The target is a LytR/AlgR family response regulator transcription factor from Hymenobacter.

Target sequence: MQSILYSLKRRRHRAGRYADLLLVEGYGNFVKCHLALGRVLLTAETMRHMESQLPAGQFVRTHKSYLVNLARVERLHGNVLLVGAREVPVGGTYRQEVLRQLHLR

Starting minibinder: NELIKLIESMPNLTIRDIVNLGVAIAEVFGVEVSPETMERFLRRYLRRYRRENGSKLSDSEIGKKFLKELVRFLQ

Predicted starting complex, target first:
Amino acid sequence: MQSILYSLKRRRHRAGRYADLLLVEGYGNFVKCHLALGRVLLTAETMRHMESQLPAGQFVRTHKSYLVNLARVERLHGNVLLVGAREVPVGGTYRQEVLRQLHLR
Amino acid sequence: NELIKLIESMPNLTIRDIVNLGVAIAEVFGVEVSPETMERFLRRYLRRYRRENGSKLSDSEIGKKFLKELVRFLQ
Repeated sequence: MQSILYSLKRRRHRAGRYADLLLVEGYGNFVKCHLALGRVLLTAETMRHMESQLPAGQFVRTHKSYLVNLARVERLHGNVLLVGAREVPVGGTYRQEVLRQLHLR
Repeated sequence: NELIKLIESMPNLTIRDIVNLGVAIAEVFGVEVSPETMERFLRRYLRRYRRENGSKLSDSEIGKKFLKELVRFLQ
């Protein structure tokens, strides 16, 4: 089985690599990818590996359990990002980098 | 919750049973996963569990813990 990273990288997108990946959610042993068109899948990739392979400046770690596509962020309200229809937390130790990345956009 | 109770009631699960149940659980929640990916999750979980807790529990007992964690994650 090809990894989700390979599958997403091979797709032709005018918006660039990984445009269809909205956010990655991890907890314990499991990692879940939220994709465009309401698709959700589990991947065997770790959060650490996903973070290392996803383009810097395009994705940011917002929480020990979340990676977010910056192009899909609608707003920051308090300690929560709106990404599509989802509310994604921003952890305290991650907040400075998240704000820095949002400022650059 | 009903799914967690069902999992707890199941006896003598094989590795194949646990993988198939995990894929079925993901389908209940509308989440895509291959059996191969589910098996990788399970084997990683088994290894971590035994490293941290020793080898007292069977594959079936550890597999139930794995499936319950999966349900909680997908909820």

All structures and effects on binding here are computational predictions about the interface, not measurements.

Round 1 tried V31→L, Y45→H and F66→Y. The binder's loop residue V31 had rested against target V40, L41 and L42, its Y45 against target N29, and its F66 against target F30. The predicted consequence for complex formation was a large loss. The variant could not be placed reliably on the target, so there were no contacts to show which edit was responsible.

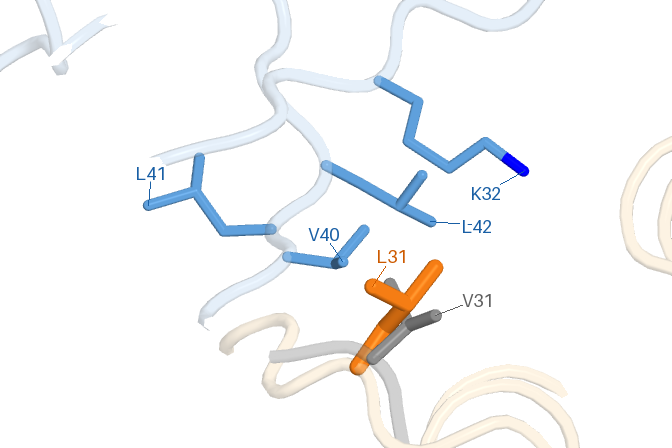
V31→L overlaid on the earlier pose, with the old side chain gray, the new one orange, and target K32, V40, L41 and L42 blue. Here and below, any dashes link polar atoms that lie close in one sampled model; the text counts only contacts that most of the models share.

Round 2 made G30→D, E32→M and R48→K in the starting design. In the binder's loop, E32 had formed a salt bridge with target R39 and backbone hydrogen bonds with target strand residues V40 and L42. Binder G30 and R48 had only grazed target V40 and N29, respectively. What came out was a decline in predicted binding. M32 kept the backbone bonds and lay against target R39, but had no charge to offer it, which may explain the drop. Binder F41 also lost a hydrogen bond to target N29.

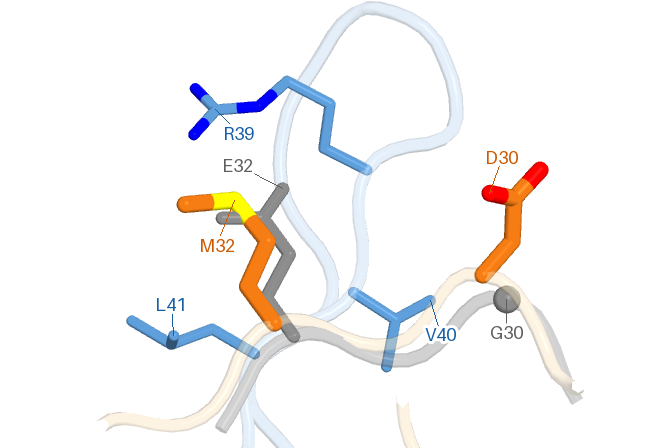
E32→M and G30→D, with target R39, V40 and L41.

Round 3 paired V33→T in the loop with P35→S in helix 3. V33 had touched target L42, while P35 had no lasting contact. By the prediction, this variant bound more tightly than the start, and it became the reference, the design on which further edits were made. T33 still touched target L42 and S35 made no lasting contact, so the contacts did not explain the gain.

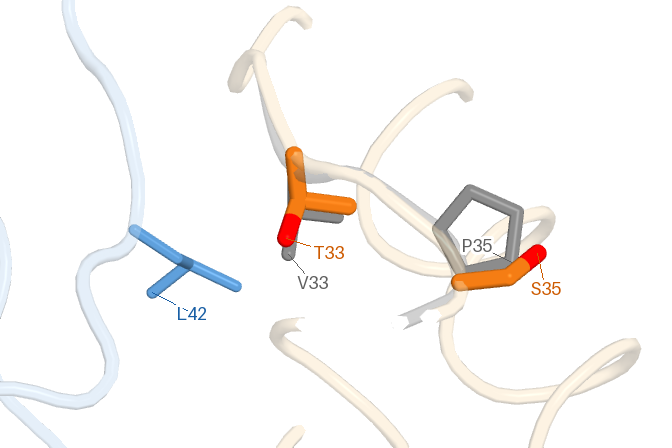
V33→T and P35→S, with target L42.

Round 4 introduced N20→R in helix 2, with S55→D and L57→Y in a loop. None of the old residues had consistently reached the target. Recognition was predicted to continue about as before, and the reference stayed. The new side chains were also clear of the interface, probably why their different chemistry mattered so little.

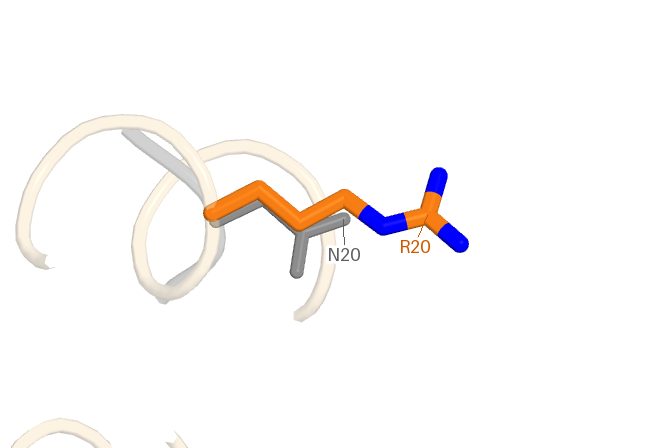
N20→R, with no target residue near enough to draw.

Round 5 tested A26→W, E32→F and E69→L. A26 had brushed target L42, E32 had paired with target R39, and E69 had leaned on target F30. These edits made predicted binding far weaker, and no dependable complex emerged. Phenylalanine cannot form the salt bridge, and tryptophan may have crowded the target's strand, but the effects could not be separated.

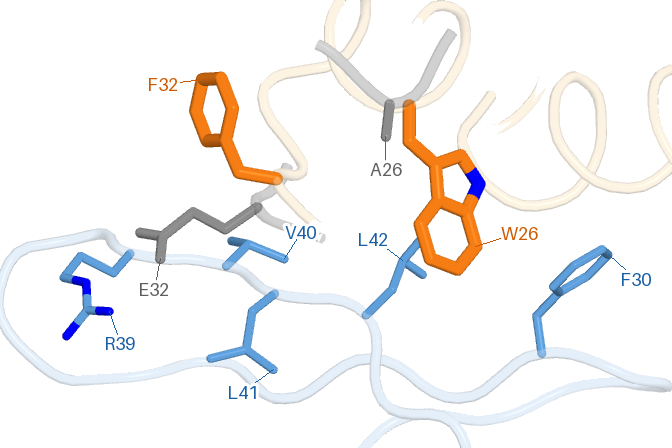
E32→F and A26→W overlaid on the earlier pose, with target F30, R39, V40, L41 and L42.

Round 6 combined E32→Q with R44→L. E32 had supplied the charge facing target R39, and R44 in helix 3 had hydrogen-bonded to the backbone of target N29 and A44. The computed effect on binding was a heavy loss, with the binder's placement left uncertain. Glutamine is neutral and a leucine side chain cannot donate hydrogen bonds, so the pair plausibly removed two polar anchors at once.

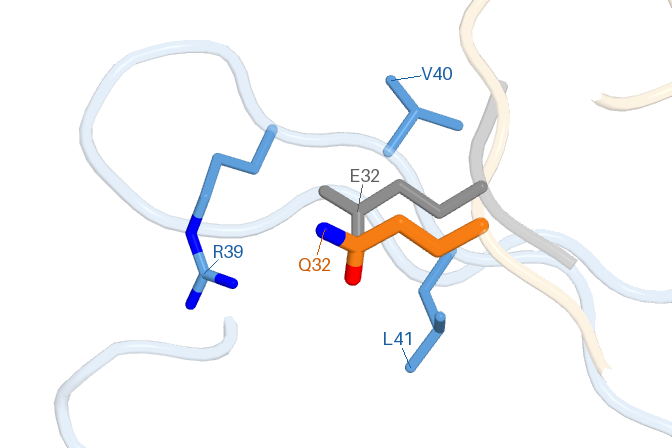
E32→Q, with target R39, V40 and L41.

Round 7 made F66→Y and E69→W in helix 4, where both old residues had contacted target F30. Introducing them gave a steep decline in predicted binding. No trustworthy arrangement was found, though one possibility is that the space around target F30 could not take two larger side chains.

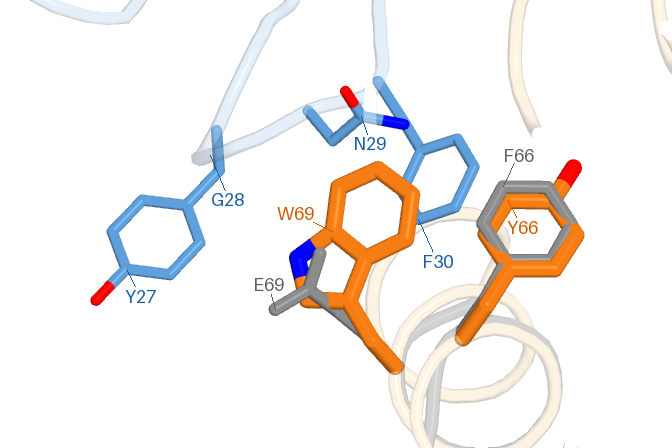
E69→W and F66→Y overlaid on the earlier pose, with target Y27, G28, N29 and F30.

Round 8 brought F41→L, F66→A and E69→D. All three old residues had touched target F30. F41, in helix 3, had also contacted target N29, L42, T43 and A44, with a backbone hydrogen bond to the first. The variant was modelled as binding far more tightly and became the reference.

Binder L41 let go of target N29 but kept the other contacts, A66 only skimmed target F30, and D69 met target Y27. Elsewhere, binder Y45, L70 and F73 gained contacts with target F30, L42 and E25, respectively. Smaller side chains may have let both helices settle around the target's F30 ring, although no single edit could be credited.

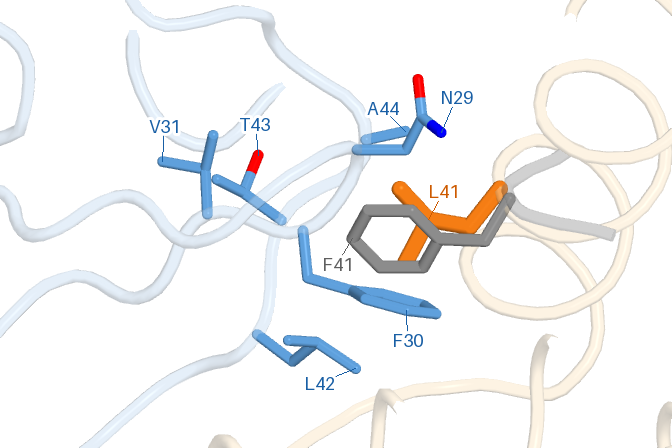
F41→L, with target N29, F30, V31, L42, T43 and A44.

Round 9 tried V31→A, R72→L and L74→M. Binder V31 had spanned target V40, L41 and L42, R72 had rested on target Y27, and L74 had just reached target K32. Recognition was predicted to deteriorate, so the edits were dropped. A31 held only target V40, and L72 nearly lost target Y27. That thinner packing probably outweighed the closer contact between M74 and target K32.

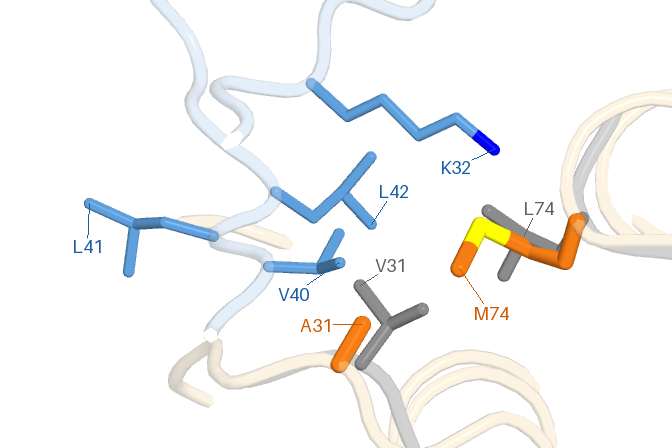
V31→A and L74→M, with target K32, V40, L41 and L42.

Round 10 tested L41→K, R44→Y and L70→Q. Both binder leucines had lain against target F30 and L42, while R44 had bonded to the backbone of target N29 and A44. The edits made modelled binding much weaker, leaving no credible docking position. Likely reasons were the cost of putting polar groups against a hydrophobic patch and the removal of arginine's hydrogen bonds.

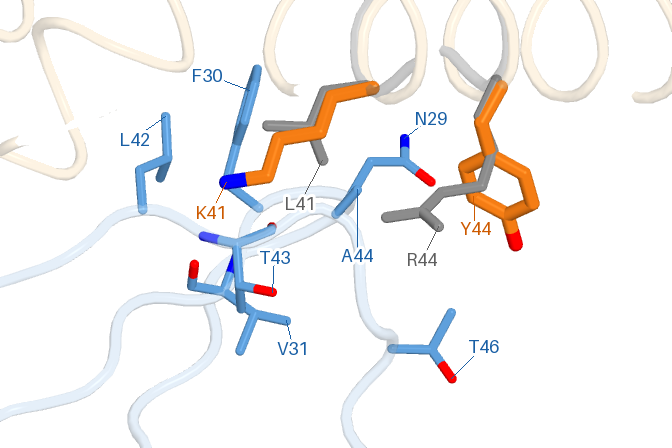
L41→K and R44→Y overlaid on the earlier pose, with target residues including N29, F30, L42 and A44.

Round 11 made V28→K, L41→V and L74→F. V28 had no regular target partner, binder L41 had contacted target F30, L42, T43 and A44, and L74 had grazed target K32. For complex formation, the prediction was a gain, and all three edits entered the reference. V41 kept target F30 and A44, while F74 reached target K32 and L42. Binder M38 also picked up target L42 as L70 lost it. The larger ring may have complemented the smaller valine, though neither was tested alone.

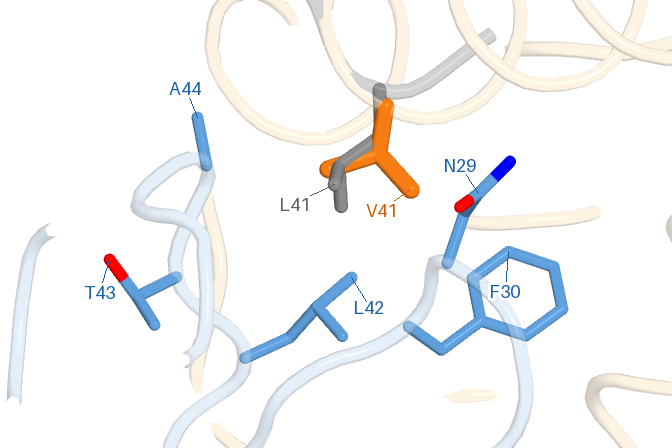
L41→V, with target N29, F30, L42, T43 and A44.

Round 12 put Y45→H and R48→H into helix 3, where the old residues had touched target F30 and N29, respectively. This brought no real shift in predicted binding, and the reference was kept. Each histidine retained its predecessor's partner, suggesting some tolerance at these positions. It also hinted that Y45→H was not the main cause in round 1, although the background differed.

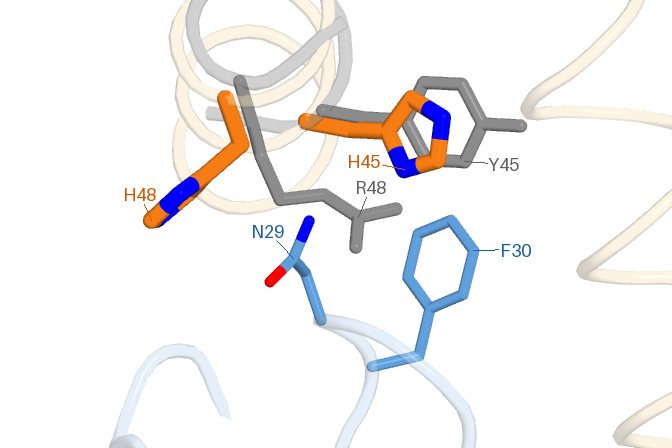
Y45→H and R48→H, with target N29 and F30.

Round 13 combined V31→A, D69→E and F73→K. Binder V31 had covered target V40 through L42, and D69 had touched target Y27. F73, in helix 4, had spread across target E25, G26, Y27, F30, V31 and K32, with a backbone hydrogen bond to the last. The variant was expected to bind far less tightly than the reference.

K73 engaged only target Y27, and A31 only target L42. New hydrogen bonds, including one from E69 to target N29, apparently did not compensate. Losing the broad aromatic contact was a likely cause, and the shorter side chain at 31 may have added to it.

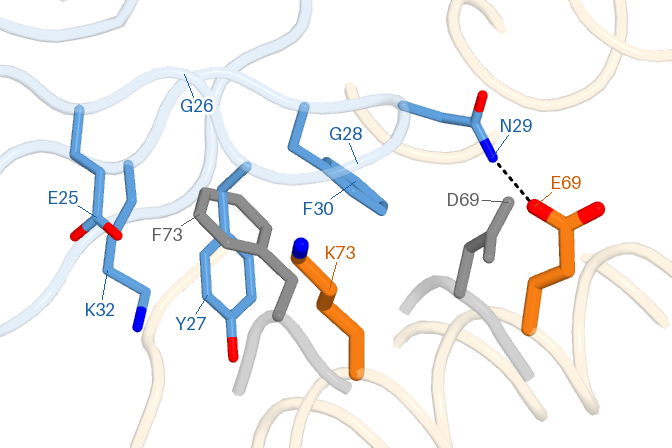
F73→K and D69→E, with target E25 through F30 and K32.

Round 14 introduced L21→I, G30→R and S34→T. L21 in helix 2 had been clear of the target, while loop residues G30 and S34 had brushed target V40 and M1, respectively. Computed recognition carried on essentially unaltered, and the edits were not kept. R30 still only grazed target V40 and the other two had no lasting contacts, so these positions seemed peripheral.

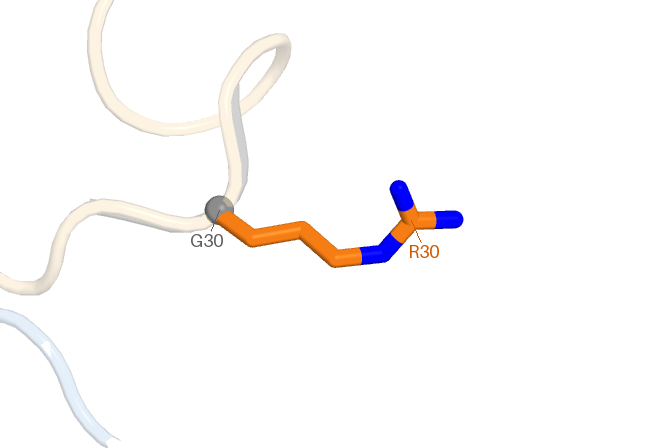
G30→R, with no target residue within drawing range.

Round 15 tried G30→D, E32→L and F73→D. G30 had skimmed target V40, E32 had paired with target R39, and F73 had covered the patch around target Y27 and F30. The edits left predicted binding far weaker. D73 formed a salt bridge with target K32 but gave up all the ring's packing, while L32 kept its backbone bonds without the charge pair. Binder R44 also lost its bond to target N29. Since variants with either charge at 73 fared badly, that site probably depended on a broad nonpolar surface.

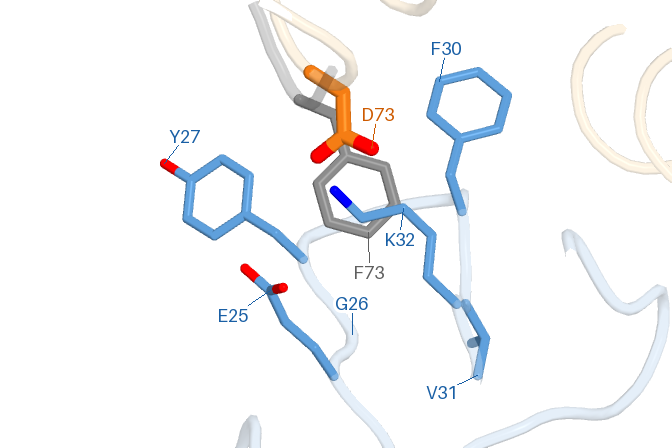
F73→D, with target E25, G26, Y27, F30, V31 and K32.

Round 16 paired A66→L with F74→Y. A66 had lightly touched target F30, and F74 had sat against target K32 and L42. The modelled consequence for binding was a large loss. L66 now pressed on target F30, Y74 lost target L42, and binder D69 lost target Y27. Renewed bulk at 66 may have shifted helix 4, or the tyrosine hydroxyl may have been poorly suited to the surface near target L42.

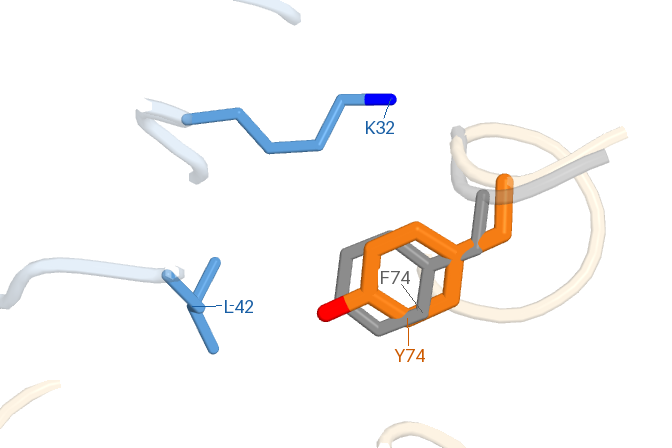
F74→Y, with target K32 and L42.

Round 17 made T37→V, R48→K and F74→L. T37 in helix 3 had contacted target T43 and A44, R48 target N29, and F74 target K32 and L42. Introducing these gave no appreciable shift in predicted binding, and the reference stood. V37 added target L42, while K48 and L74 retained only glancing contacts. Small gains and losses may have cancelled.

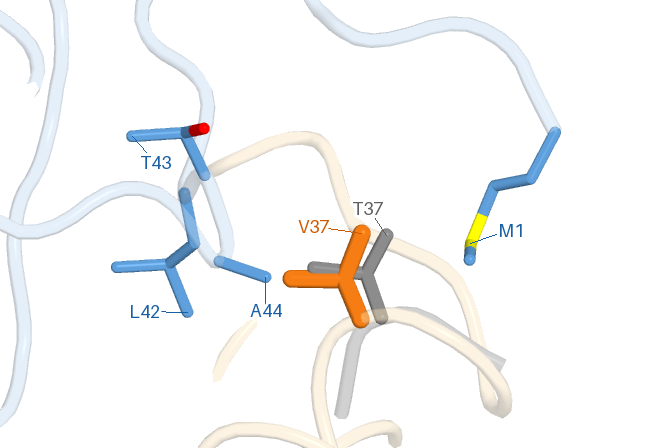
T37→V, with target M1, L42, T43 and A44.

The best design was the one from round 11, predicted to bind far better than the start and with a confidently modelled interface. Its net edits were V28→K, V33→T, P35→S, F41→V, F66→A, E69→D and L74→F.

Final sequence: NELIKLIESMPNLTIRDIVNLGVAIAEKFGVETSSETMERVLRRYLRRYRRENGSKLSDSEIGKKALKDLVRFFQ

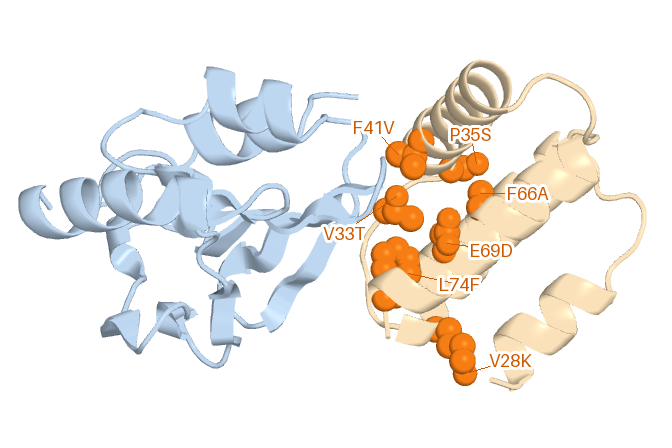
The final complex, with the target pale blue, the binder pale orange, and side chains that differ from the start as orange spheres.

For this target, the predictions favored hydrophobic packing around its F30 and L42, flanked by polar anchors. In the binder's loop, that meant valine at 31 along the target's strand and glutamate at 32, pairing with target R39 while its backbone bonded to target V40 and L42. In helix 3, they favored a modest aliphatic residue at 41 and arginine at 44 to reach the backbone of target N29 and A44. In helix 4, the preferred combination was alanine at 66, aspartate at 69, leucine at 70, phenylalanine at 73 for the broadest contact, and phenylalanine or possibly leucine at 74. Binder positions 37, 45 and 48 appeared to tolerate some change.

The predictions disfavored variants that put charged or polar residues at binder positions 41, 70 or 73, removed the charge at 32 or 44, resized 31, added bulk at 66 or 69, or placed tyrosine at 74. Every round changed several residues together, so each of these single-position preferences remains an inference.